# Fitting a nanobody to an RNA 2',3'-cyclic phosphodiesterase

How does a binder grip a surface where small, nonpolar alanines lie among charged glutamates and arginines? Covering the alanines means crowding charged groups that would otherwise be in water. That is the problem posed by a helical face and its neighboring loops on the RNA 2',3'-cyclic phosphodiesterase of Actinocorallia. All structures and outcomes here come from a structure prediction model, and real binding may differ.

Target sequence, possibly a single domain: MRLFAALIPPEEALDELAEALAPVRASWPGLRWLSRGLWHVTLAFYGELDEEALQRLLPGLEQAARGHALDLSLAGAGAFPRGSARSRVVWAGVEGELRALAELAEAAVAAGEAAGARQDPHRDYHAHLTVARSRVPRDLSRLTGHLSGFAGAPWTAGELHLVRSHHGTPRYESLERLPLGRPKAPRSEGPARTNAPRSE

Starting nanobody: QVQLQESGGGLVQSGGSLRLSCAASRNSPILRFMGWYRQAPGNQRELVASIFLNGVILYVDSVKGRFTISRDIAENTVYLQMNSLNPEDTAVYYCKGGVFVDGFFESYWGKGTQVTVSS

Co-folded model of the target and the binder:
């Protein structure tokens, strides 16, 4: 099974991205625009794993998910390779708790390594959401420039998805949905503002 | 530039114990994760254990219950306590650490320390 771990933004955040992309899609119809059902923020790619490896992976992913929920937003855009007039991937950016997001991604990678997945030991992580691909290298700087002002509302990533990638339809199948962690701070125990009634 | 220095390797009898240390160079930012990997001759480098600032700890199955990873955050140092060693644990042990810089998570490797377990 081809597997990866990802965050999937909530529908409201995806609505904002779709609205920002609509005029750009109309101006660049020759790109291979990913359908909304394929949008995700990748944490780790595991490649092809058999059933035994999957059973080893799950406890490690549960451990990785014991961090905390992440406050994120979608913002800006870029292309890969970065700084190149010959790029093939257009992505929407991610803002918010980026250090914690990168730590979650590294923990997801380590869970895969513990399960026997082959990983590139010199990989650097940069959080992004791929929205389009080009069949040929091209200068995408004007396209990404049109998206530089995009700034979505903040949202909380509350779960990690383990996703199976298929060759056909459906392309992605969520095998597991793992809740992210514990609350970031202990509950307030005194006269907490969150429990204060509104006056009538 | 982060530099990682391992210590504590050596020769030990089967059933024995060793404690590895790895310190980041002075002036390094606090590493967001640190971990241990090992490589025996003819094999690929494999994860042994990782520890993250948020408290996440991961072990490969073959060392669970025998090895314990810990860290001293103030000293930017990770430890690996290795108990009940057997000859299959013989390898070069590498320290890995990661830091978040300018939107990227960057990883660094130590030079390794040899652990040899005799029967």
């Amino acid at each position: 099974m081809r597997l990866f771990a990802a965050l999937i933004p909530p529908e409201e955040a995806l609505d904002e991205l779709a609205e920002a992309l609509a005029p750009v899609r109309a101006s660049w119809p020759g790109l291979r625009w990913l359908s909304r059902g394929l949008w995700h923020v990748t944490l780790a790619f595991y490649g092809e794993l058999d059933e035994e490896a999957l059973q080893r992976l799950l406890p490690g992913l549960e451990q990785a998910a014991r961090g905390h929920a992440l406050d994120l937003s979608l913002a800006g855009a870029g292309a890969f390779p970065r700084g190149s007039a010959r790029s093939r991937v257009v992505w929407a950016g991610v803002e918010g708790e980026l250090r914690a997001l990168a730590e979650l991604a590294e923990a997801a990678v380590a869970a895969g390594e513990a399960a026997g997945a082959r990983q590139d030991p010199h990989r650097d992580y940069h959080a992004h959401l791929t929205v389009a691909r080009s069949r040929v290298p091209r200068d995408l700087s004007r396209l990404t420039g049109h998206l530089s002002g995009f700034a979505g509302a903040p949202w909380t990533a509350g779960e990690l998805h383990l996703v199976r990638s298929h060759h056909g339809t459906p392309r992605y199948e969520s095998l597991e949905r793992l809740p992210l962690g514990r609350p970031k701070a202990p509950r307030s125990e005194g006269p907490a503002r969150t429990n204060a009634p509104r006056s009538e | 530039q982060v530099q990682l220095q391992e210590s504590g390797g050596g020769l030990v009898q089967s059933g024995g114990s060793l404690r590895l240390s790895c310190a980041a160079s002075r002036n390094s930012p606090i590493l967001r994760f640190m971990g241990w990997y090992r490589q025996a001759p003819g094999n690929q480098r494999e994860l042994v254990a990782s520890i993250f600032l948020n408290g996440v700890i991961l072990y490969v199955d073959s060392v669970k219950g025998r090895f314990t990873i810990s860290r001293d955050i103030a000293e930017n140092t990770v430890y690996l306590q290795m108990n009940s060693l057997n000859p299959e644990d013989t390898a070069v042990y590498y320290c890995k650490g990661g830091v978040f810089v300018d939107g990227f998570f960057e990883s660094y490797w130590g030079k390794g320390t040899q652990v040899t377990v005799s029967s």

Residues are numbered sequentially along each chain, with no antibody numbering scheme. Every mutation is in the binder, and each mutant is built on and compared with the incumbent, the best design so far.

## 1. F105R

What happens when arginine replaces an aromatic residue in CDR3?

Prediction: The modelled interaction stays about as strong, and the starting design remains the incumbent. F105 packs against target A102 and E106 and shares a backbone hydrogen bond with target Y125. Arginine instead forms a salt bridge with that glutamate and a hydrogen bond to the backbone of target R123, while binder G103 loses its bond to target H126. Gains and losses appear to cancel.

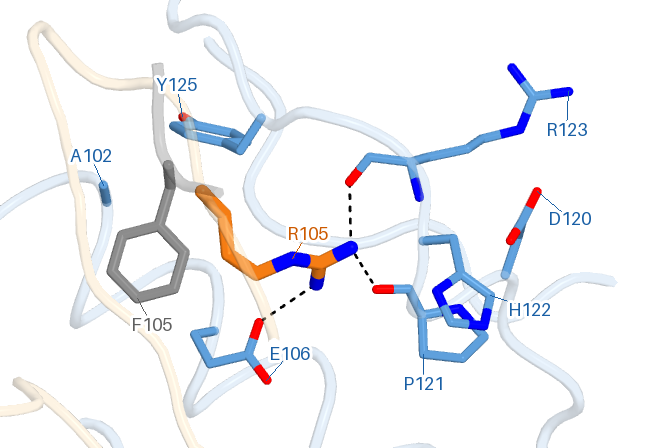
F105R near target A102, E106, R123 and Y125, with the old side chain gray, the new one orange and target residues blue. Here and below, any dashes link polar atoms that lie close in one sampled model; only those that persist from model to model count as bonds in the text.

## 2. G103T

What does giving this CDR3 glycine a side chain do?

Prediction: The calculation has no real preference, so glycine stays. G103 hydrogen-bonds to target H126 through its backbone, and threonine also bonds to that histidine. One polar contact seems simply to stand in for another.

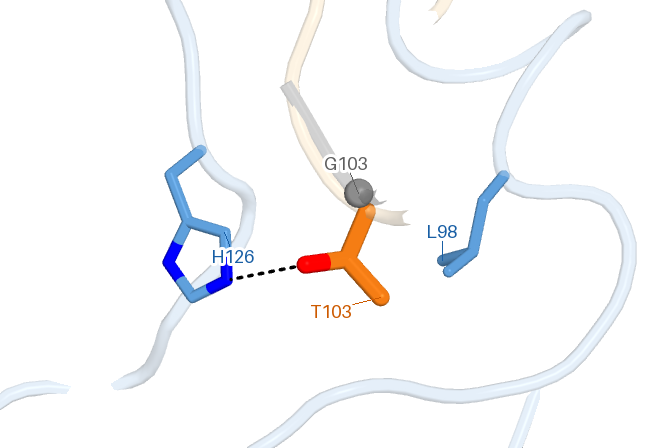
G103T with target L98 and H126.

## 3. F105Y/E106M

How does CDR3 respond to an added hydroxyl at 105 and methionine at 106?

Prediction: This mutant is less likely to bind, by the model, and is set aside. In the incumbent, F105 lies against target A102 and E106, while the binder's own E106 only grazes target D124. The model cannot place the mutant reliably, so its contacts are unknown and neither mutation can be singled out.

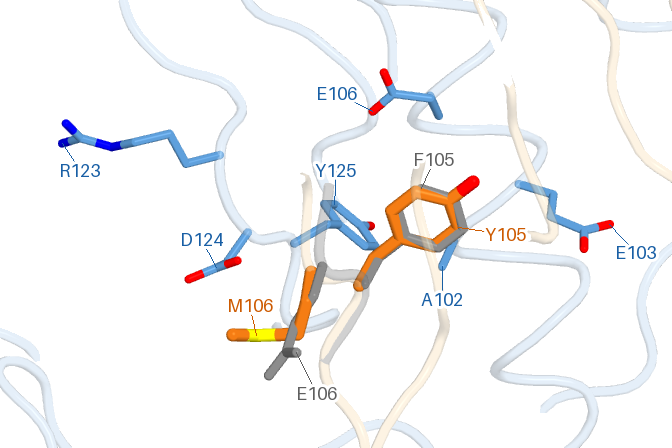
F105Y/E106M with target A102, E106, D124 and Y125.

## 4. R32W/F104L

What follows from tryptophan in CDR1 together with leucine in CDR3?

Prediction: The pair is disfavored by the calculation and is dropped. R32 forms a salt bridge with target E103, and F104 packs against target R82 and H126. Tryptophan cannot make that bridge and leucine is smaller than the ring it replaces, but with no dependable pose, either or both could be responsible.

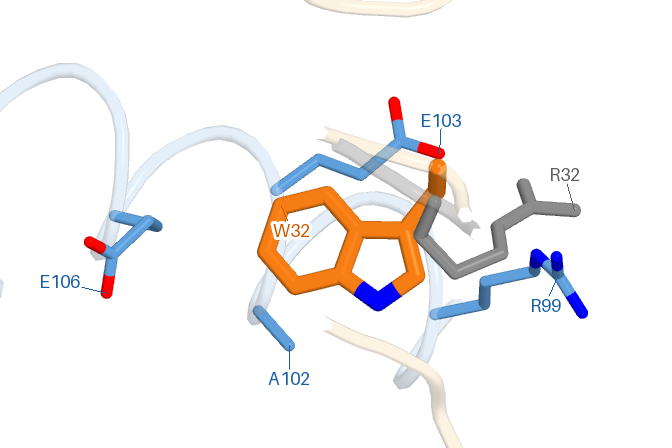
The R32W mutation with target R99, A102, E103 and E106.

## 5. F104K

How does lysine compare with phenylalanine at CDR3 position 104?

Prediction: Lysine is predicted to weaken binding, and the incumbent stands. The ring rests against target R82 and H126, so a positive charge here might be repelled by the arginine. The mutant's placement is too uncertain to confirm this.

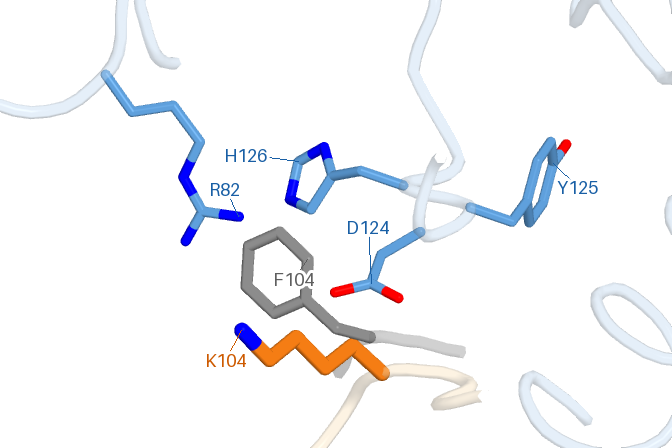
F104K with target R82, D124, Y125 and H126.

## 6. F104Q

And what about neutral glutamine at the same position?

Prediction: The modelled interaction gets weaker, and F104 is retained. Again no trustworthy pose emerges. Since glutamine is uncharged, repulsion cannot explain both results; more likely, the surface formed by target R82 and H126 suits a nonpolar partner.

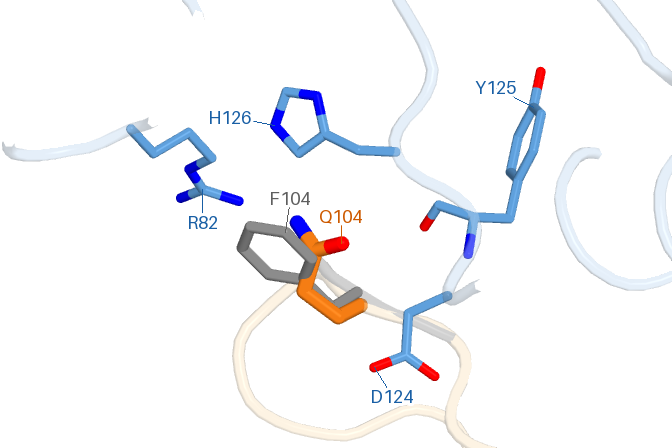
F104Q with target R82, D124, Y125 and H126.

## 7. L58I

What is the effect of exchanging a CDR2 leucine for its isomer?

Prediction: Isoleucine is predicted to strengthen binding greatly, and this mutant becomes the incumbent. L58 spreads across target G60, Q63, A107 and A110, whereas I58 settles on A107, A110 and A111, all on one helix. Branching closer to the backbone probably fits this shallow alanine patch more snugly. Binder Q44 also picks up a contact with target R118.

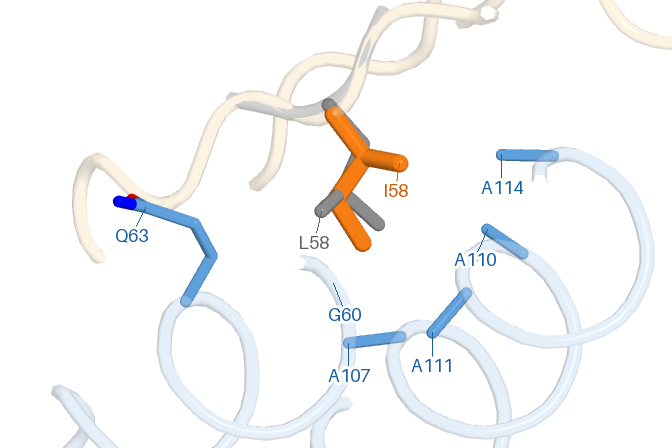
L58I with target G60, Q63, A107, A110, A111 and A114.

## 8. E106T

What if the binder's glutamate 106, in CDR3, becomes threonine?

Prediction: The calculation favors threonine, which joins I58 in the incumbent. Both old and new side chains only brush target D124, so direct contacts do not explain the gain. Removing a negative charge near an aspartate may help, as may threonine's preference for an extended backbone.

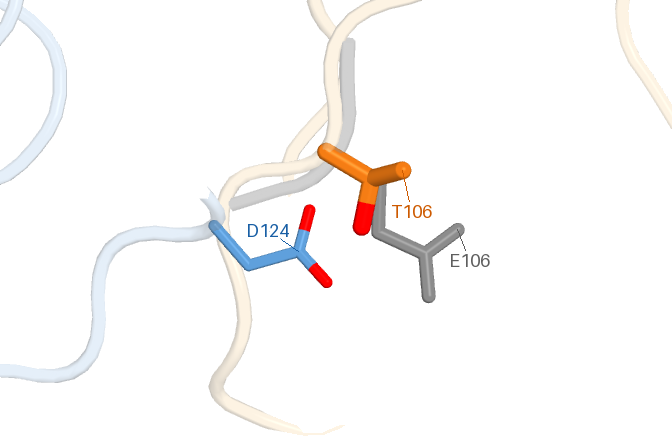
E106T with target D124.

## 9. R32W

How does tryptophan at CDR1 position 32 fare on its own?

Prediction: By the model, this mutant is less likely to bind, so R32 stays. Both side chains pack against target R99 and E103, but only arginine forms a salt bridge with E103. The bulky ring apparently offers too little in return, even with a new contact between binder V60 and target A114.

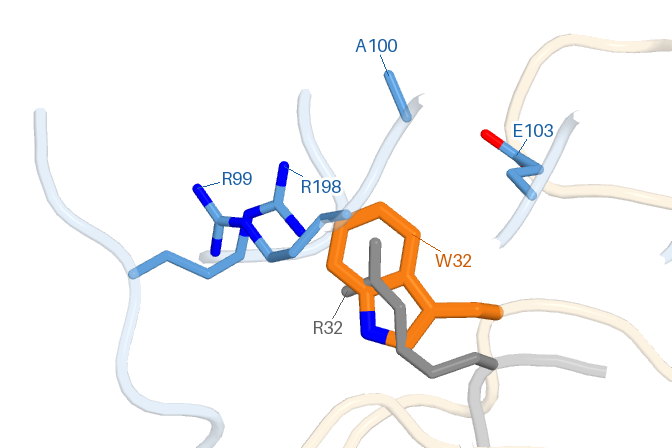
R32W with target R99, A100, E103 and R198.

## 10. F104I/F105T

What happens when both of these CDR3 rings give way to smaller, β-branched residues?

Prediction: The modelled interaction gets stronger, and both mutations are carried forward. I104 stays nonpolar, keeps the contacts with target R82 and H126, and adds D124. T105 gives up the packing on target A102 and E106 but preserves the backbone hydrogen bond with Y125. β-Branched residues favor extended chains and may steady this pairing, though the credit cannot be divided between them.

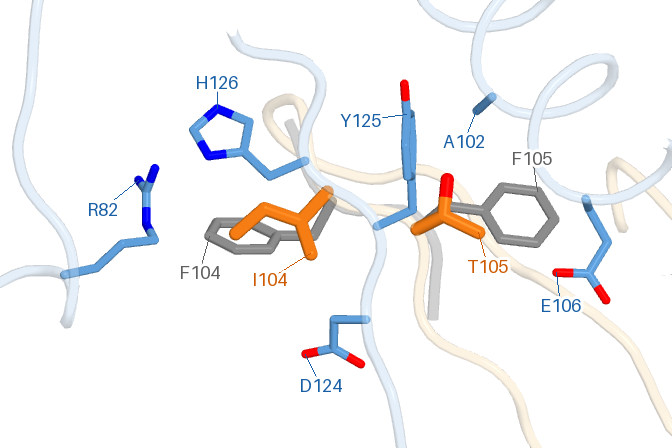
F104I/F105T with target R82, A102, E106, D124, Y125 and H126.

## 11. S50N

What does asparagine do in place of serine in CDR2?

Prediction: It is strongly disfavored by the calculation, and serine is kept. Either residue makes only glancing contact with target A110, which does little to explain so large an effect. Elsewhere, contacts shift: binder R32, F100 and I104 lose their packing on target E103, L98 and R82, respectively, while F100 moves against target E103 and E106. Perhaps the larger amide crowds its neighbors.

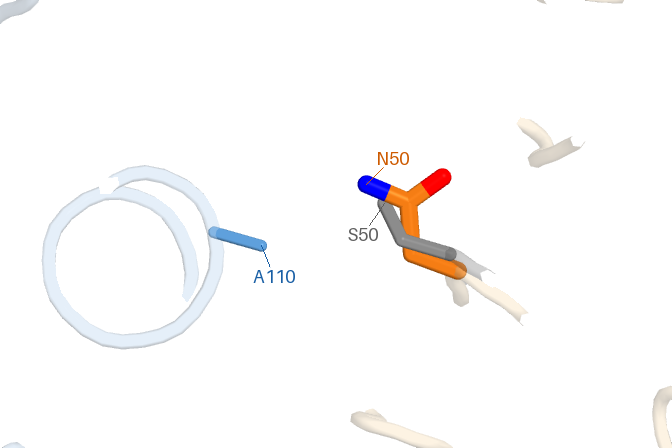
S50N with target A110.

## 12. F33R

How does arginine compare with phenylalanine at CDR1 position 33?

Prediction: Arginine is predicted to weaken binding severely and is not adopted. Like F33, it packs against target E106, and it adds a salt bridge with target E113. However, binder K96 loses its bridge to target E106, and binder R32 its packing on target E103. The flat, neutral ring probably fits here in a way that an extra ion pair cannot replace.

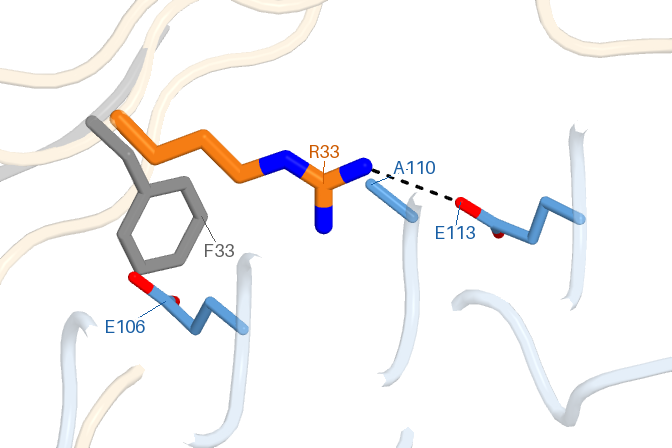
F33R with target E106, A110 and E113.

## 13. R32I

What about isoleucine at CDR1 position 32?

Prediction: This mutant is more likely to bind, by the model, and takes over as incumbent. R32 bridges to target E103 but also sits near the like charge of target R99. I32 packs against both and reaches target A102. Binder N54 gains packing on target E103 as F52 loses it, and the bridge from binder K96 to target E106 disappears. Tryptophan also removes the charge yet fares worse, so a compact aliphatic shape probably matters too.

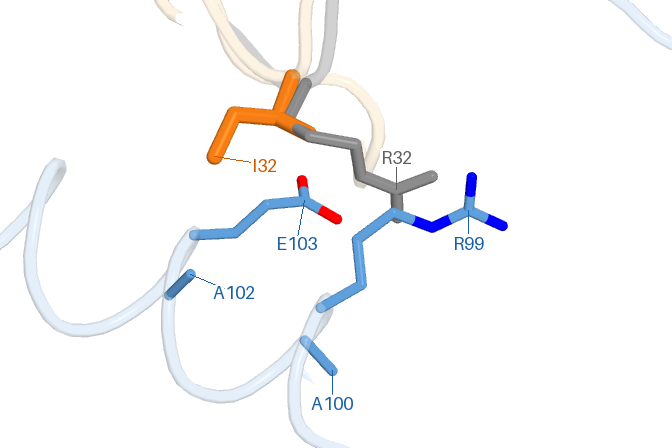
R32I with target R99, A100, A102 and E103.

## 14. I32L/G55A

What comes of leucine in CDR1 combined with alanine in CDR2?

Prediction: Modelled binding is essentially unchanged, and the incumbent holds. L32 covers target R99, A102 and E103 just as I32 does, and neither glycine nor alanine at 55 touches the target consistently. Position 32 seems to accept either isomer, though opposing effects of the two mutations cannot be excluded.

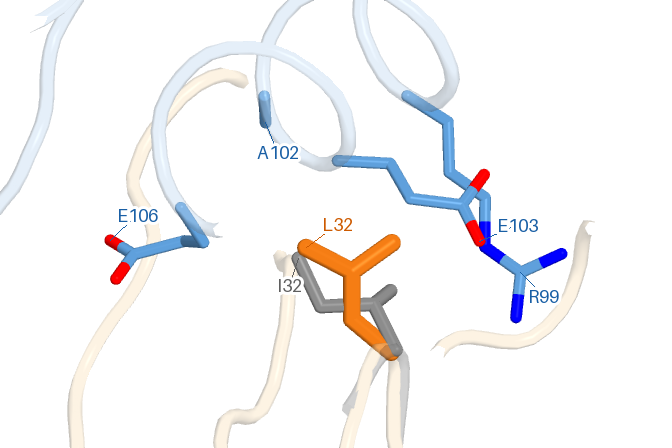
The I32L mutation with target R99, A102, E103 and E106.

## 15. T105V

What happens when a methyl group replaces the hydroxyl of this CDR3 threonine?

Prediction: The calculation finds little to choose between them, so T105 remains. Both residues pack against target E106 and share the backbone hydrogen bond with target Y125. Valine adds packing on Y125 without evident benefit, and the hydroxyl appears dispensable.

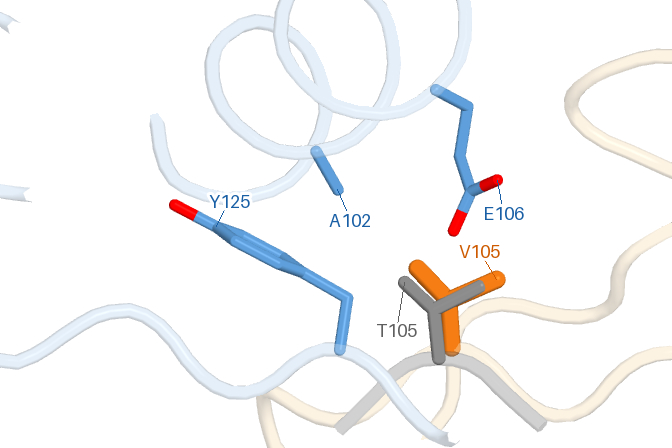
T105V with target A102, E106 and Y125.

## What this target wants

The best design is mutant 13, carrying R32I/L58I/F104I/F105T/E106T. It is predicted to bind far more strongly than the start, and its interface is modelled with confidence.

Final sequence: QVQLQESGGGLVQSGGSLRLSCAASRNSPILIFMGWYRQAPGNQRELVASIFLNGVIIYVDSVKGRFTISRDIAENTVYLQMNSLNPEDTAVYYCKGGVFVDGITTSYWGKGTQVTVSS

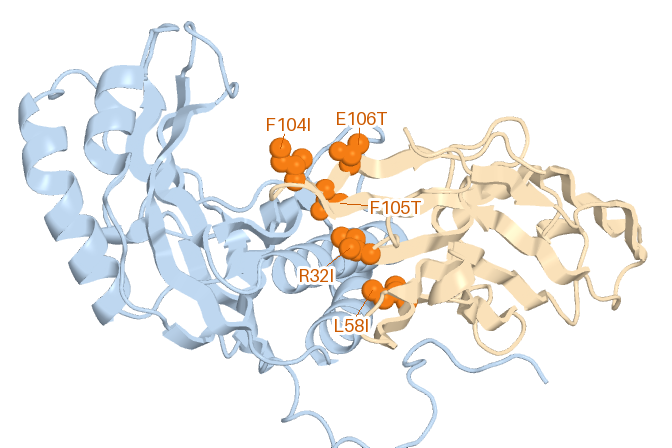
The whole final complex, target pale blue and binder pale orange, with side chains that differ from the start as orange spheres.

The predictions favor compact nonpolar side chains along the helix: isoleucine at binder 58 over target A107, A110 and A111, and isoleucine or perhaps leucine at binder 32 over target R99, A102 and E103. Binder F33 and F52 cover target E106, while L53 and N54 make backbone hydrogen bonds to target E103. Unvaried binder residues complete this face, with Y37 and L47 around target E113, and F100 on target L98, R99 and A102.

At the target's loops, the calculation favors nonpolar isoleucine at binder 104 against target R82, D124 and H126, together with threonine or valine at binder 105, whose backbone pairs with target Y125. It also prefers threonine to glutamate at binder 106.

The predictions argue against tryptophan at binder 32, arginine at 33, asparagine in place of the small serine at 50, and lysine or glutamine at 104. Despite the site's many charges, neither added salt bridge improves modelled binding, and close nonpolar fit appears to count for more.